# Mutating a nanobody against YjcQ

The target was the YjcQ protein of Enterococcus malodoratus: MNYFNIYKLILDTINNSRPSNFQELLDLIDSSDEVSQIRKDLGDRSSIDFLQEITANLIEDGLVKGRTTGYMDGTLFDIEGLSTSGYLYLEQTKKVGVWDKIKKYAIEEGLEPTPKNISKLIARVAWD

The starting nanobody, numbered sequentially along its chain, was: EVQLVESGGGLVQAGGSLRLSCVASGISLSVLFLAWYRQPPGNERDWVATIIGNRTFYADSVKGRFTVSRDNAKNTLYLQMNSLEPEDTATYYCWDRLWDIWGQGTLVTVSS

Backbone model:
């Protein structure tokens, strides 16, 4: 299972099920194979923080319409839906060879696979 | 061709230390999402440790005893294993989670 599947799952879920906040999003995806694998790769505690980071980066990079608000103990998410960039990325994932293209971009730029860097790669691919 | 090759396994007495290596070829290790897994004899693969950029994550069973690190100049991921116990006996694999690439594994046997 390749790691980009979690990004696609989040975007698909926002598009199809319209969660308005992170808890609603998590409730929708937590039983998925993708989240199960992330829990196995990072441990339970860190996986929730990682999923929040992914979602925040998708908002910051303009694939998801919404905003975040910081509190002492956490982050409040207001999720409004996909942007045009988010829809375009989902269309790209239907094309043959999209994963090879993403790999090529990551290698060319020497990008470490952090949530922030992966979100930027996805935003680039949306407009190809 | 992207490949991952593990080495450094062997027989060690309980309480001992061992360092495993995972050498990447065909790609810079810095663009990989790497994890160590282990498969005890007759059992399923268990997660051990993960490195993403500068961030590291460990299974509860190995925290404080195992350390993952990376040397980009040698294109090599390391797993330093200290205070080894017989239950650490397994074949250890490095696995890239971004492109789903597995190594062939290296056997570690911890004797009492």
């Amino acid at each position: 299972m390749n790691y980009f599947n979690i990004y696609k799952l989040i975007l698909d879920t926002i598009n199809n099920s319209r969660p308005s906040n992170f808890q609603e999003l998590l409730d929708l995806i937590d039983s998925s194979d993708e989240v199960s694998q992330i829990r196995k790769d990072l441990g339970d505690r860190s996986s929730i923080d990682f999923l929040q980071e992914i979602t925040a980066n998708l908002i910051e990079d303009g694939l998801v319409k919404g905003r975040t608000t910081g509190y002492m103990d956490g982050t409040l998410f207001d999720i409004e839906g996909l942007s045009t960039s988010g829809y375009l990325y989902l269309e790209q994932t239907k094309k043959v060879g999209v994963w090879d293209k993403i790999k090529k971009y990551a290698i060319e730029e020497g990008l470490e696979p952090t949530p922030k860097n992966i979100s930027k790669l996805i935003a680039r691919v949306a407009w190809d | 061709e992207v490949q991952l090759v593990e080495s450094g396994g062997g027989l060690v007495q309980a309480g001992g230390s061992l360092r495993l290596s995972c050498v990447a070829s065909g790609i810079s290790l810095s663009v990989l999402f790497l994890a160590w897994y282990r498969q005890p004899p007759g059992n399923e693969r268990d997660w051990v440790a993960t490195i993403i950029g500068n961030r590291t994550f460990y299974a509860d069973s190995v925290k404080g005893r195992f350390t993952v690190s990376r040397d980009n100049a040698k294109n090599t991921l390391y797993l330093q294993m200290n205070s080894l116990e017989p239950e650490d006996t397994a074949t250890y694999y490095c696995w890239d989670r971004l492109w789903d690439i597995w190594g062939q594994g290296t056997l570690v046997t911890v004797s009492s």

Every structure and binding effect described here was predicted by computation rather than measured.

## Round 1: F to G at position 33, I to F at position 52

The binder's F33, in CDR1, lay against target Y3 and P113, while I52, in CDR2, met target F50 and P113. Against the target, the double mutant was predicted to perform far worse than the starting design. It had no reliable binding pose and was dropped. Losing one ring or crowding in another could each have disrupted this hydrophobic patch.

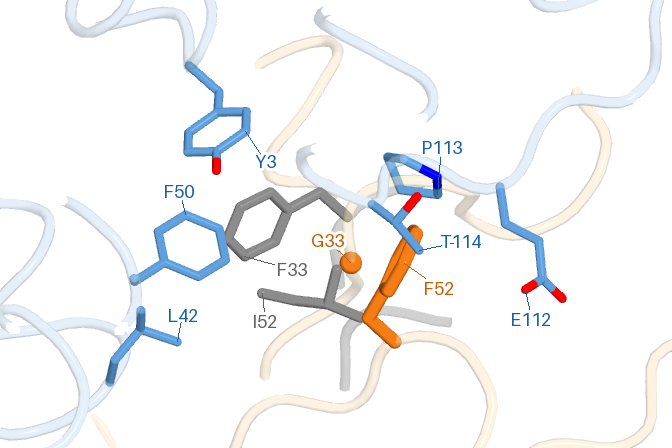
Mutations at 33 and 52, overlaid on the earlier pose near target Y3, F50 and P113, with old side chains gray, new ones orange and target residues blue. Here and below, any dashes link polar atoms that lie close in one sampled model; the discussion ignores those that don't recur across predictions.

## Round 2: I to V at position 27, D to T at position 100

In CDR1, I27 touched target I107; in CDR3, D100 hydrogen-bonded to the backbone of target M1. Given both mutations, the binder was expected to bind better, and they were kept.

V27 still reached I107, while T100 only grazed M1. Binder V31 and W99 gained contact with target I107, and I52 with target T114. Binder V31 lost target L111, F33 lost P113, and Y37 lost its hydrogen bond to Q37. Closer packing around I107 may have outweighed these losses, though neither mutation could be credited alone.

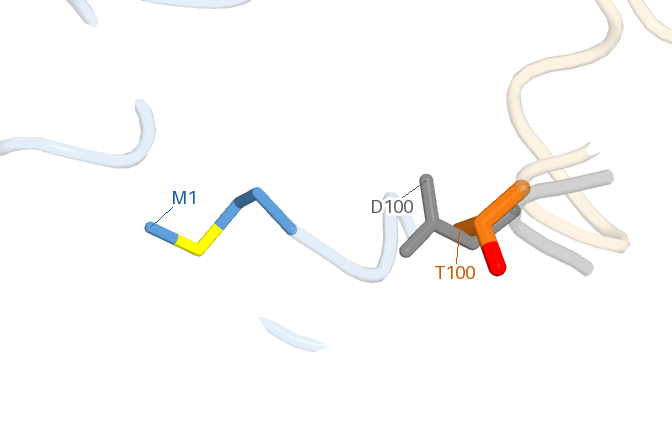
D to T at position 100, beside target M1.

## Round 3: V to F at position 31, T to S at position 50

The binder's V31 rested on target I107 and G110. T50 touched target L42 and hydrogen-bonded to the backbone of D41. Put simply, this pair made the modelled binder stick far less tightly than the best design so far. No convincing complex emerged. Phenylalanine may have been too large, and serine lacked threonine's methyl group for packing.

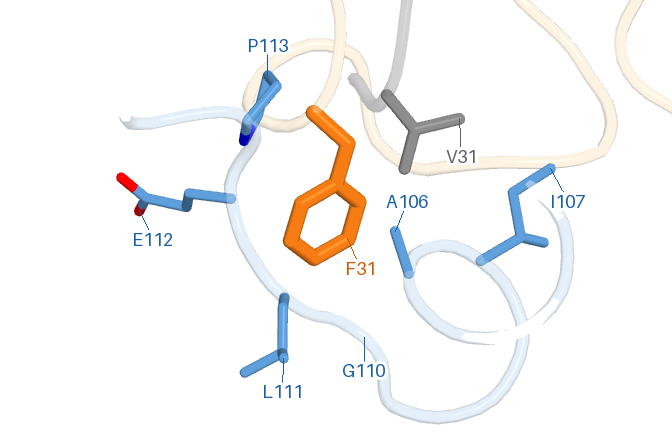
V to F at position 31, near target I107 and G110.

## Round 4: S to K at position 30, N to Q at position 54

Both binder residues were peripheral: S30 brushed target L111, E112 and P113, and N54 brushed E112. Edited at both sites, the binder was predicted to bind more strongly, and the pair was carried forward.

K30 hydrogen-bonded to the backbone of target G110 and lay against E112, whereas Q54 remained marginal. Lysine's reach and positive charge plausibly suited this acidic loop, although it was not tested separately.

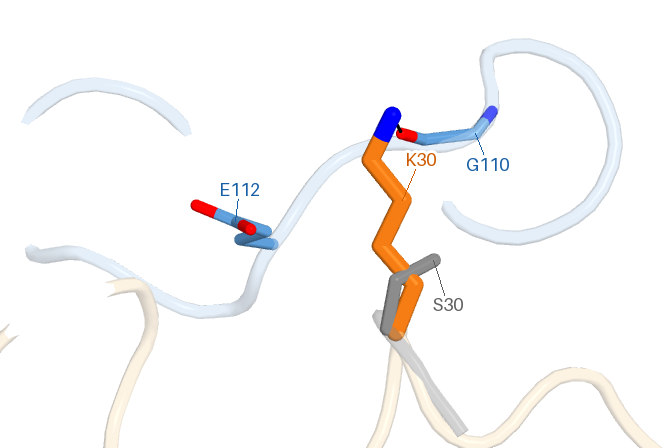
S to K at position 30, with target G110 and E112.

## Round 5: F to L at position 57, L to F at position 98

The binder's F57 covered target L42 and S46, and L98 nestled against target Y3, F4 and P113. Swapping in both mutations left a much weaker predicted binder, with no dependable pose. Both sites stayed hydrophobic, which suggested that shape mattered at one or both.

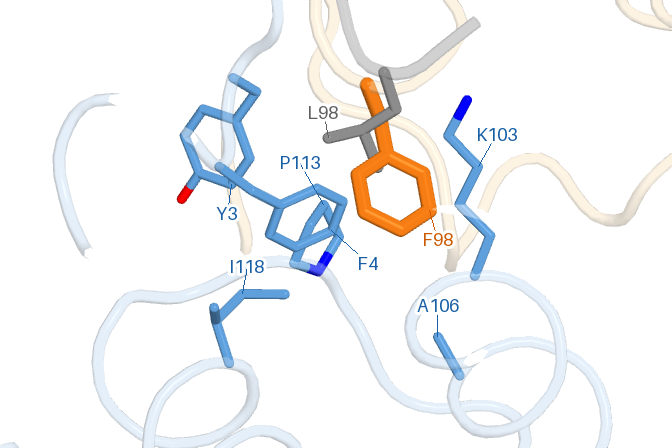
L to F at position 98, among target Y3, F4 and P113.

## Round 6: V to P at position 31, L to I at position 32

In CDR1, V31 contacted target I107 and G110, while L32 skimmed target P113. The mutant's computed performance fell far below that of the best design so far, and its placement was uncertain. Proline restricts the backbone and isoleucine branches close to it, so either might have distorted the loop.

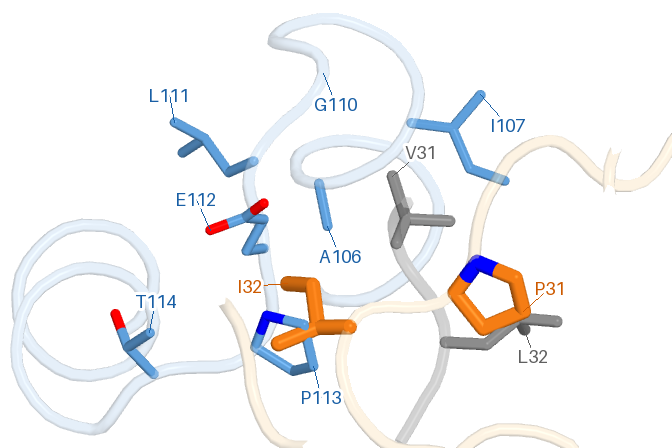
Mutations at 31 and 32, overlaid on the earlier pose near target I107, G110 and P113.

## Round 7: T to R at position 50, G to Y at position 53

The binder's T50 sat against target D41 and L42, and G53 lay at the edge of target E112. Given these mutations, the binder was expected to bind far worse. No credible pose was found. Both added considerable bulk to CDR2, perhaps more than the interface could hold.

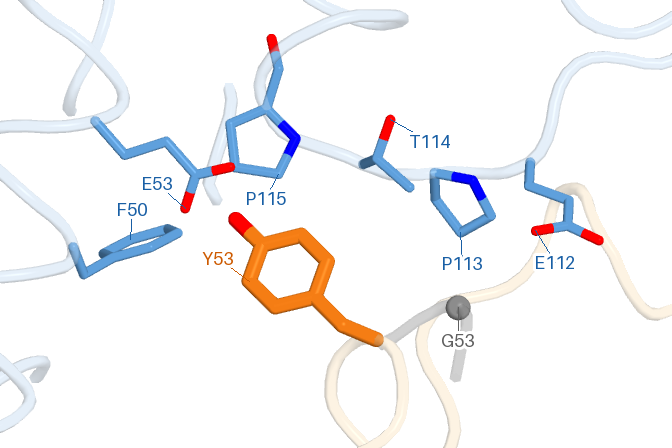
G to Y at position 53, near target E112, P113 and T114.

## Round 8: L to I at position 32, F to T at position 57

The binder's L32 had slight contact with target P113, while F57 leaned on target L42 and S46. The pair made the modelled binder stick much less tightly, without a settled pose. A small, polar threonine probably could not cover L42 as the ring had, but I32 may also have contributed.

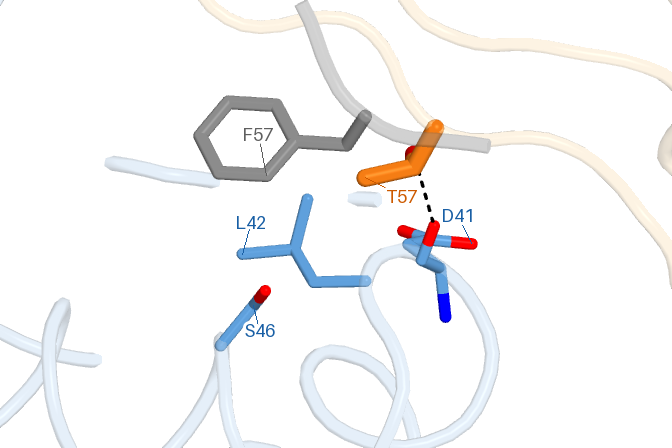
F to T at position 57, beside target L42 and S46.

## Round 9: R to V at position 55

In CDR2, R55 formed a salt bridge with target E53. With valine there, the binder was predicted to bind far less strongly. The complex could not be modelled with confidence. Valine has neither arginine's charge nor its reach, so this single mutation pointed to the salt bridge as an important anchor.

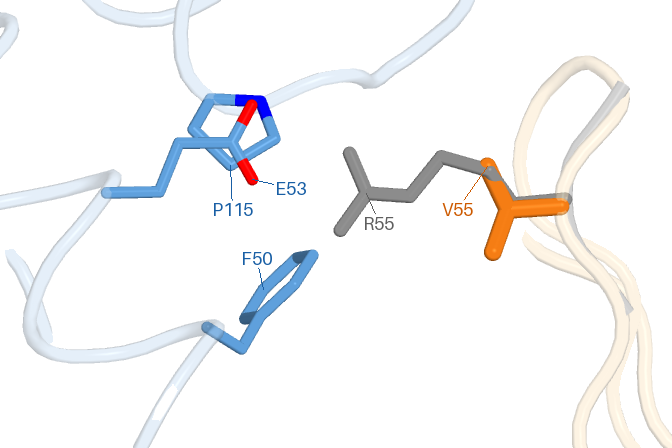
R to V at position 55, overlaid on the earlier pose near target E53.

## Round 10: I to L at position 52

The binder's I52 pressed against target F50, P113 and T114. Swapping in leucine gave a stronger predicted binder, which became the best design so far.

L52 kept the same partners, and binder F33 gained contact with target L42. Leucine matches isoleucine in size but branches farther from the backbone, which may have let neighboring side chains fit together better.

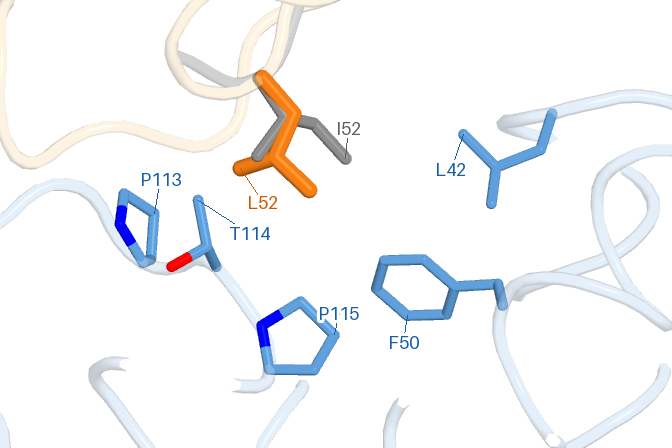
I to L at position 52, among target F50, P113 and T114.

## Round 11: T to H at position 50, Q to H at position 54

The binder's T50 hydrogen-bonded to the backbone of target D41 and touched L42; Q54 scarcely reached target E112. Against the target, the double histidine form was predicted to perform far worse, and it lacked a trustworthy pose. Position 50 was the likelier cause, since a ring could not easily reproduce threonine's compact hydrogen bond.

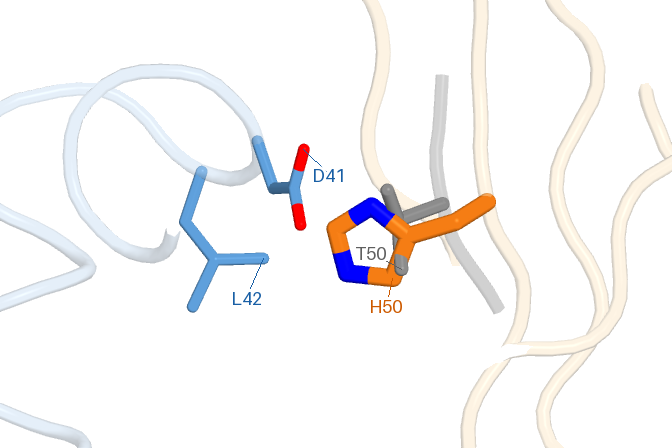
T to H at position 50, beside target D41 and L42.

## Round 12: V to F at position 27, L to V at position 52

The binder's V27 met target I107, and L52 lay among target F50, P113 and T114. Given both mutations, the binder was expected to bind much worse. Its position on the target was unresolved. Crowding at 27, a gap at 52, or both could have been responsible.

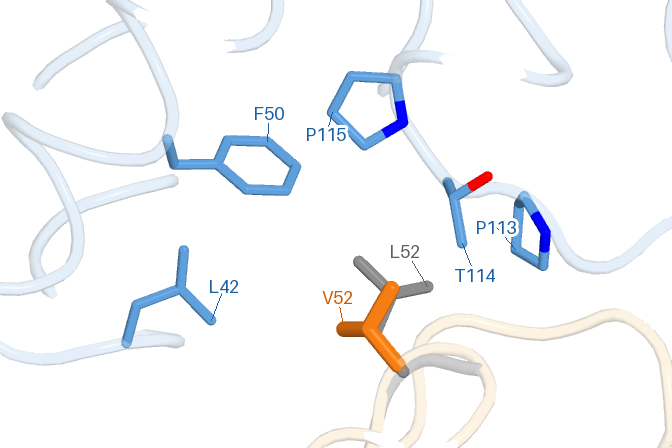
L to V at position 52, overlaid on the earlier pose near target F50, P113 and T114.

## Round 13: F to L at position 33, G to W at position 53

By now the binder's F33 spanned target Y3, L42 and F50, while G53 grazed target E112 and T114. These mutations made the modelled binder stick far less tightly, leaving no clear pose. Leucine may have covered the aromatic patch poorly, and tryptophan may have found no room in glycine's place.

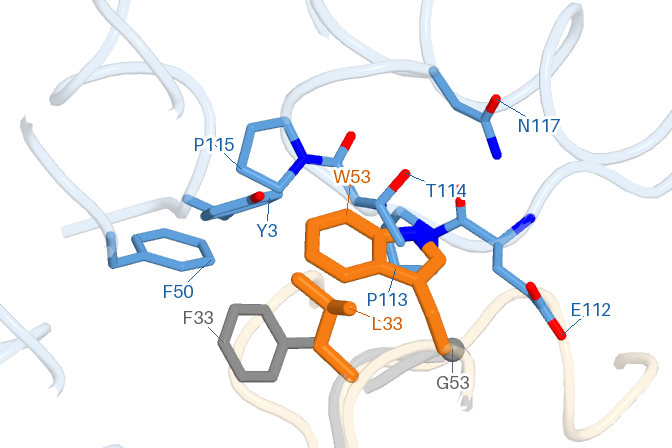
Mutations at 33 and 53, overlaid on the earlier pose near target Y3, F50, E112 and T114.

## Round 14: L to I at position 32, F to N at position 57

The binder's L32 bordered target P113, and F57 shielded target L42 and S46. Edited this way, the binder was predicted to bind much less strongly, with no reliable arrangement on the target. Polar asparagine seemed a poor partner for L42, but I32 again confounded the comparison.

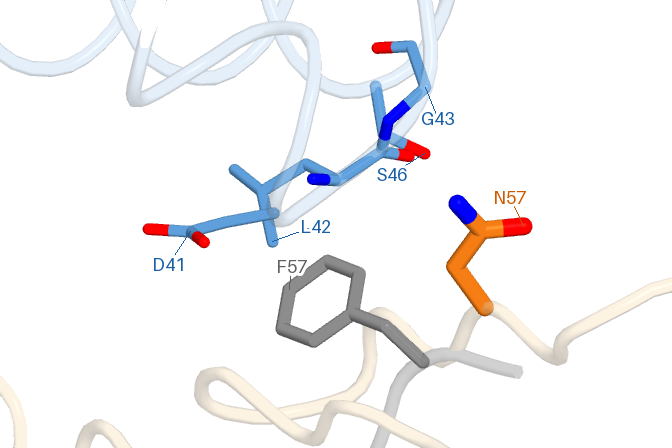
F to N at position 57, near target L42 and S46.

## Round 15: V to L at position 31

The binder's V31 sat on target I107 and G110. Swapping in leucine produced a weaker predicted binder, so valine stayed.

L31 kept both contacts and added target L111. However, binder V27 lost target I107, and K30 lost its hydrogen bond to target G110. The longer side chain apparently gained its contact by displacing its neighbors.

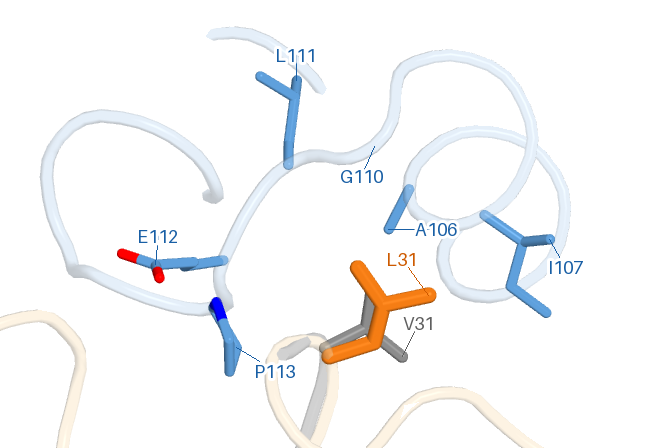
V to L at position 31, with target I107, G110 and L111.

## Round 16: L to Y at position 52, L to D at position 98

The binder's L52 contacted target F50, P113 and T114. L98 touched target Y3, F4 and P113, and made a backbone hydrogen bond with K103. The mutant's computed performance was far below that of the best design so far, and no pose was convincing. Tyrosine may have been too bulky, while aspartate would have put charge against a hydrophobic surface.

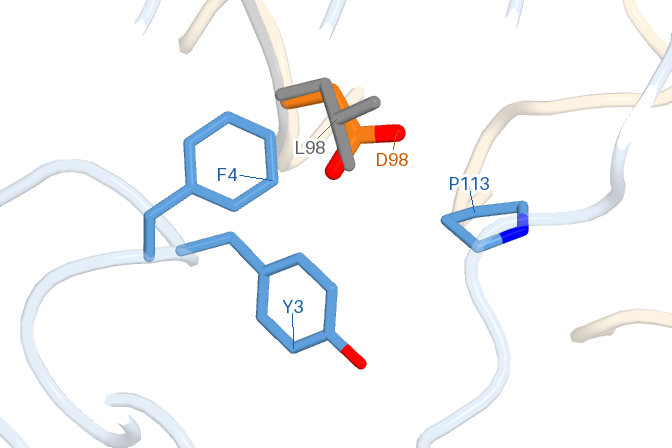
L to D at position 98, overlaid on the earlier pose near target Y3, F4 and P113.

## Round 17: L to F at position 52

The binder's L52 occupied the space beside target F50, P113 and T114. Given phenylalanine alone, the binder was expected to bind far worse. No dependable complex resulted. This suggested that the site could not accommodate a ring, consistent with rounds 1 and 16.

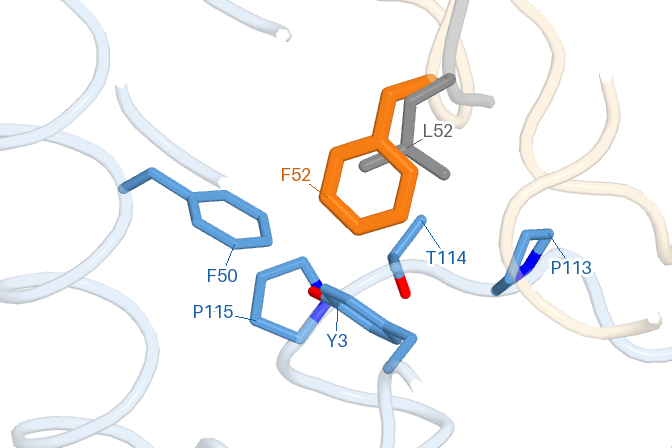
L to F at position 52, among target F50, P113 and T114.

## The final design

The best design overall came from round 10 and carried V27, K30, L52, Q54 and T100. It had a confidently modelled interface and was predicted to bind far better than the starting nanobody.

Its sequence was: EVQLVESGGGLVQAGGSLRLSCVASGVSLKVLFLAWYRQPPGNERDWVATILGQRTFYADSVKGRFTVSRDNAKNTLYLQMNSLEPEDTATYYCWDRLWTIWGQGTLVTVSS

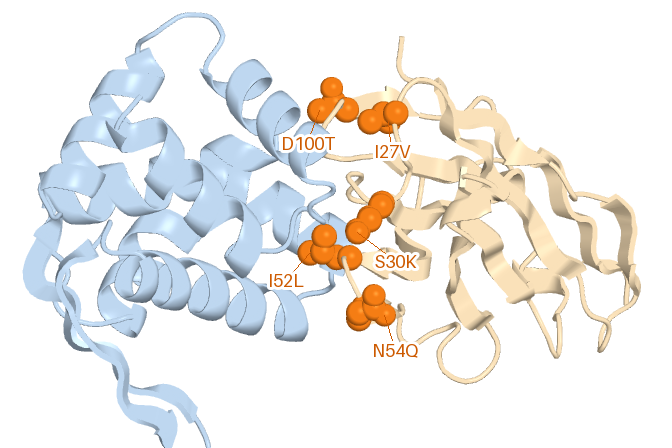
The final complex, with the target pale blue, the binder pale orange and side chains differing from the start as orange spheres.

## What the target wanted

The predictions favored closely fitted hydrophobic side chains: leucine at binder position 52 against target F50, P113 and T114, and compact valine at 31 against I107 and G110. The best design also held V27 against I107, F33 against Y3, L42 and F50, F57 against L42 and S46, and L98 against Y3, F4 and P113, though these positions were only changed in pairs.

Among polar contacts, the predictions favored arginine at 55 opposite target E53 and, less certainly, lysine at 30 beside G110 and E112 and threonine at 50 beside D41. Several binder contacts were never tested by mutation: Y37, W47 and R97 around target D41, R70 with E112, and W99 with K103 and I107.

The clearest things to avoid, by these predictions, were a ring at 52, extra length at 31 and loss of the arginine at 55. Paired mutations also cautioned against bulk at 53, isoleucine at 32, and replacing F33, T50, F57 or L98.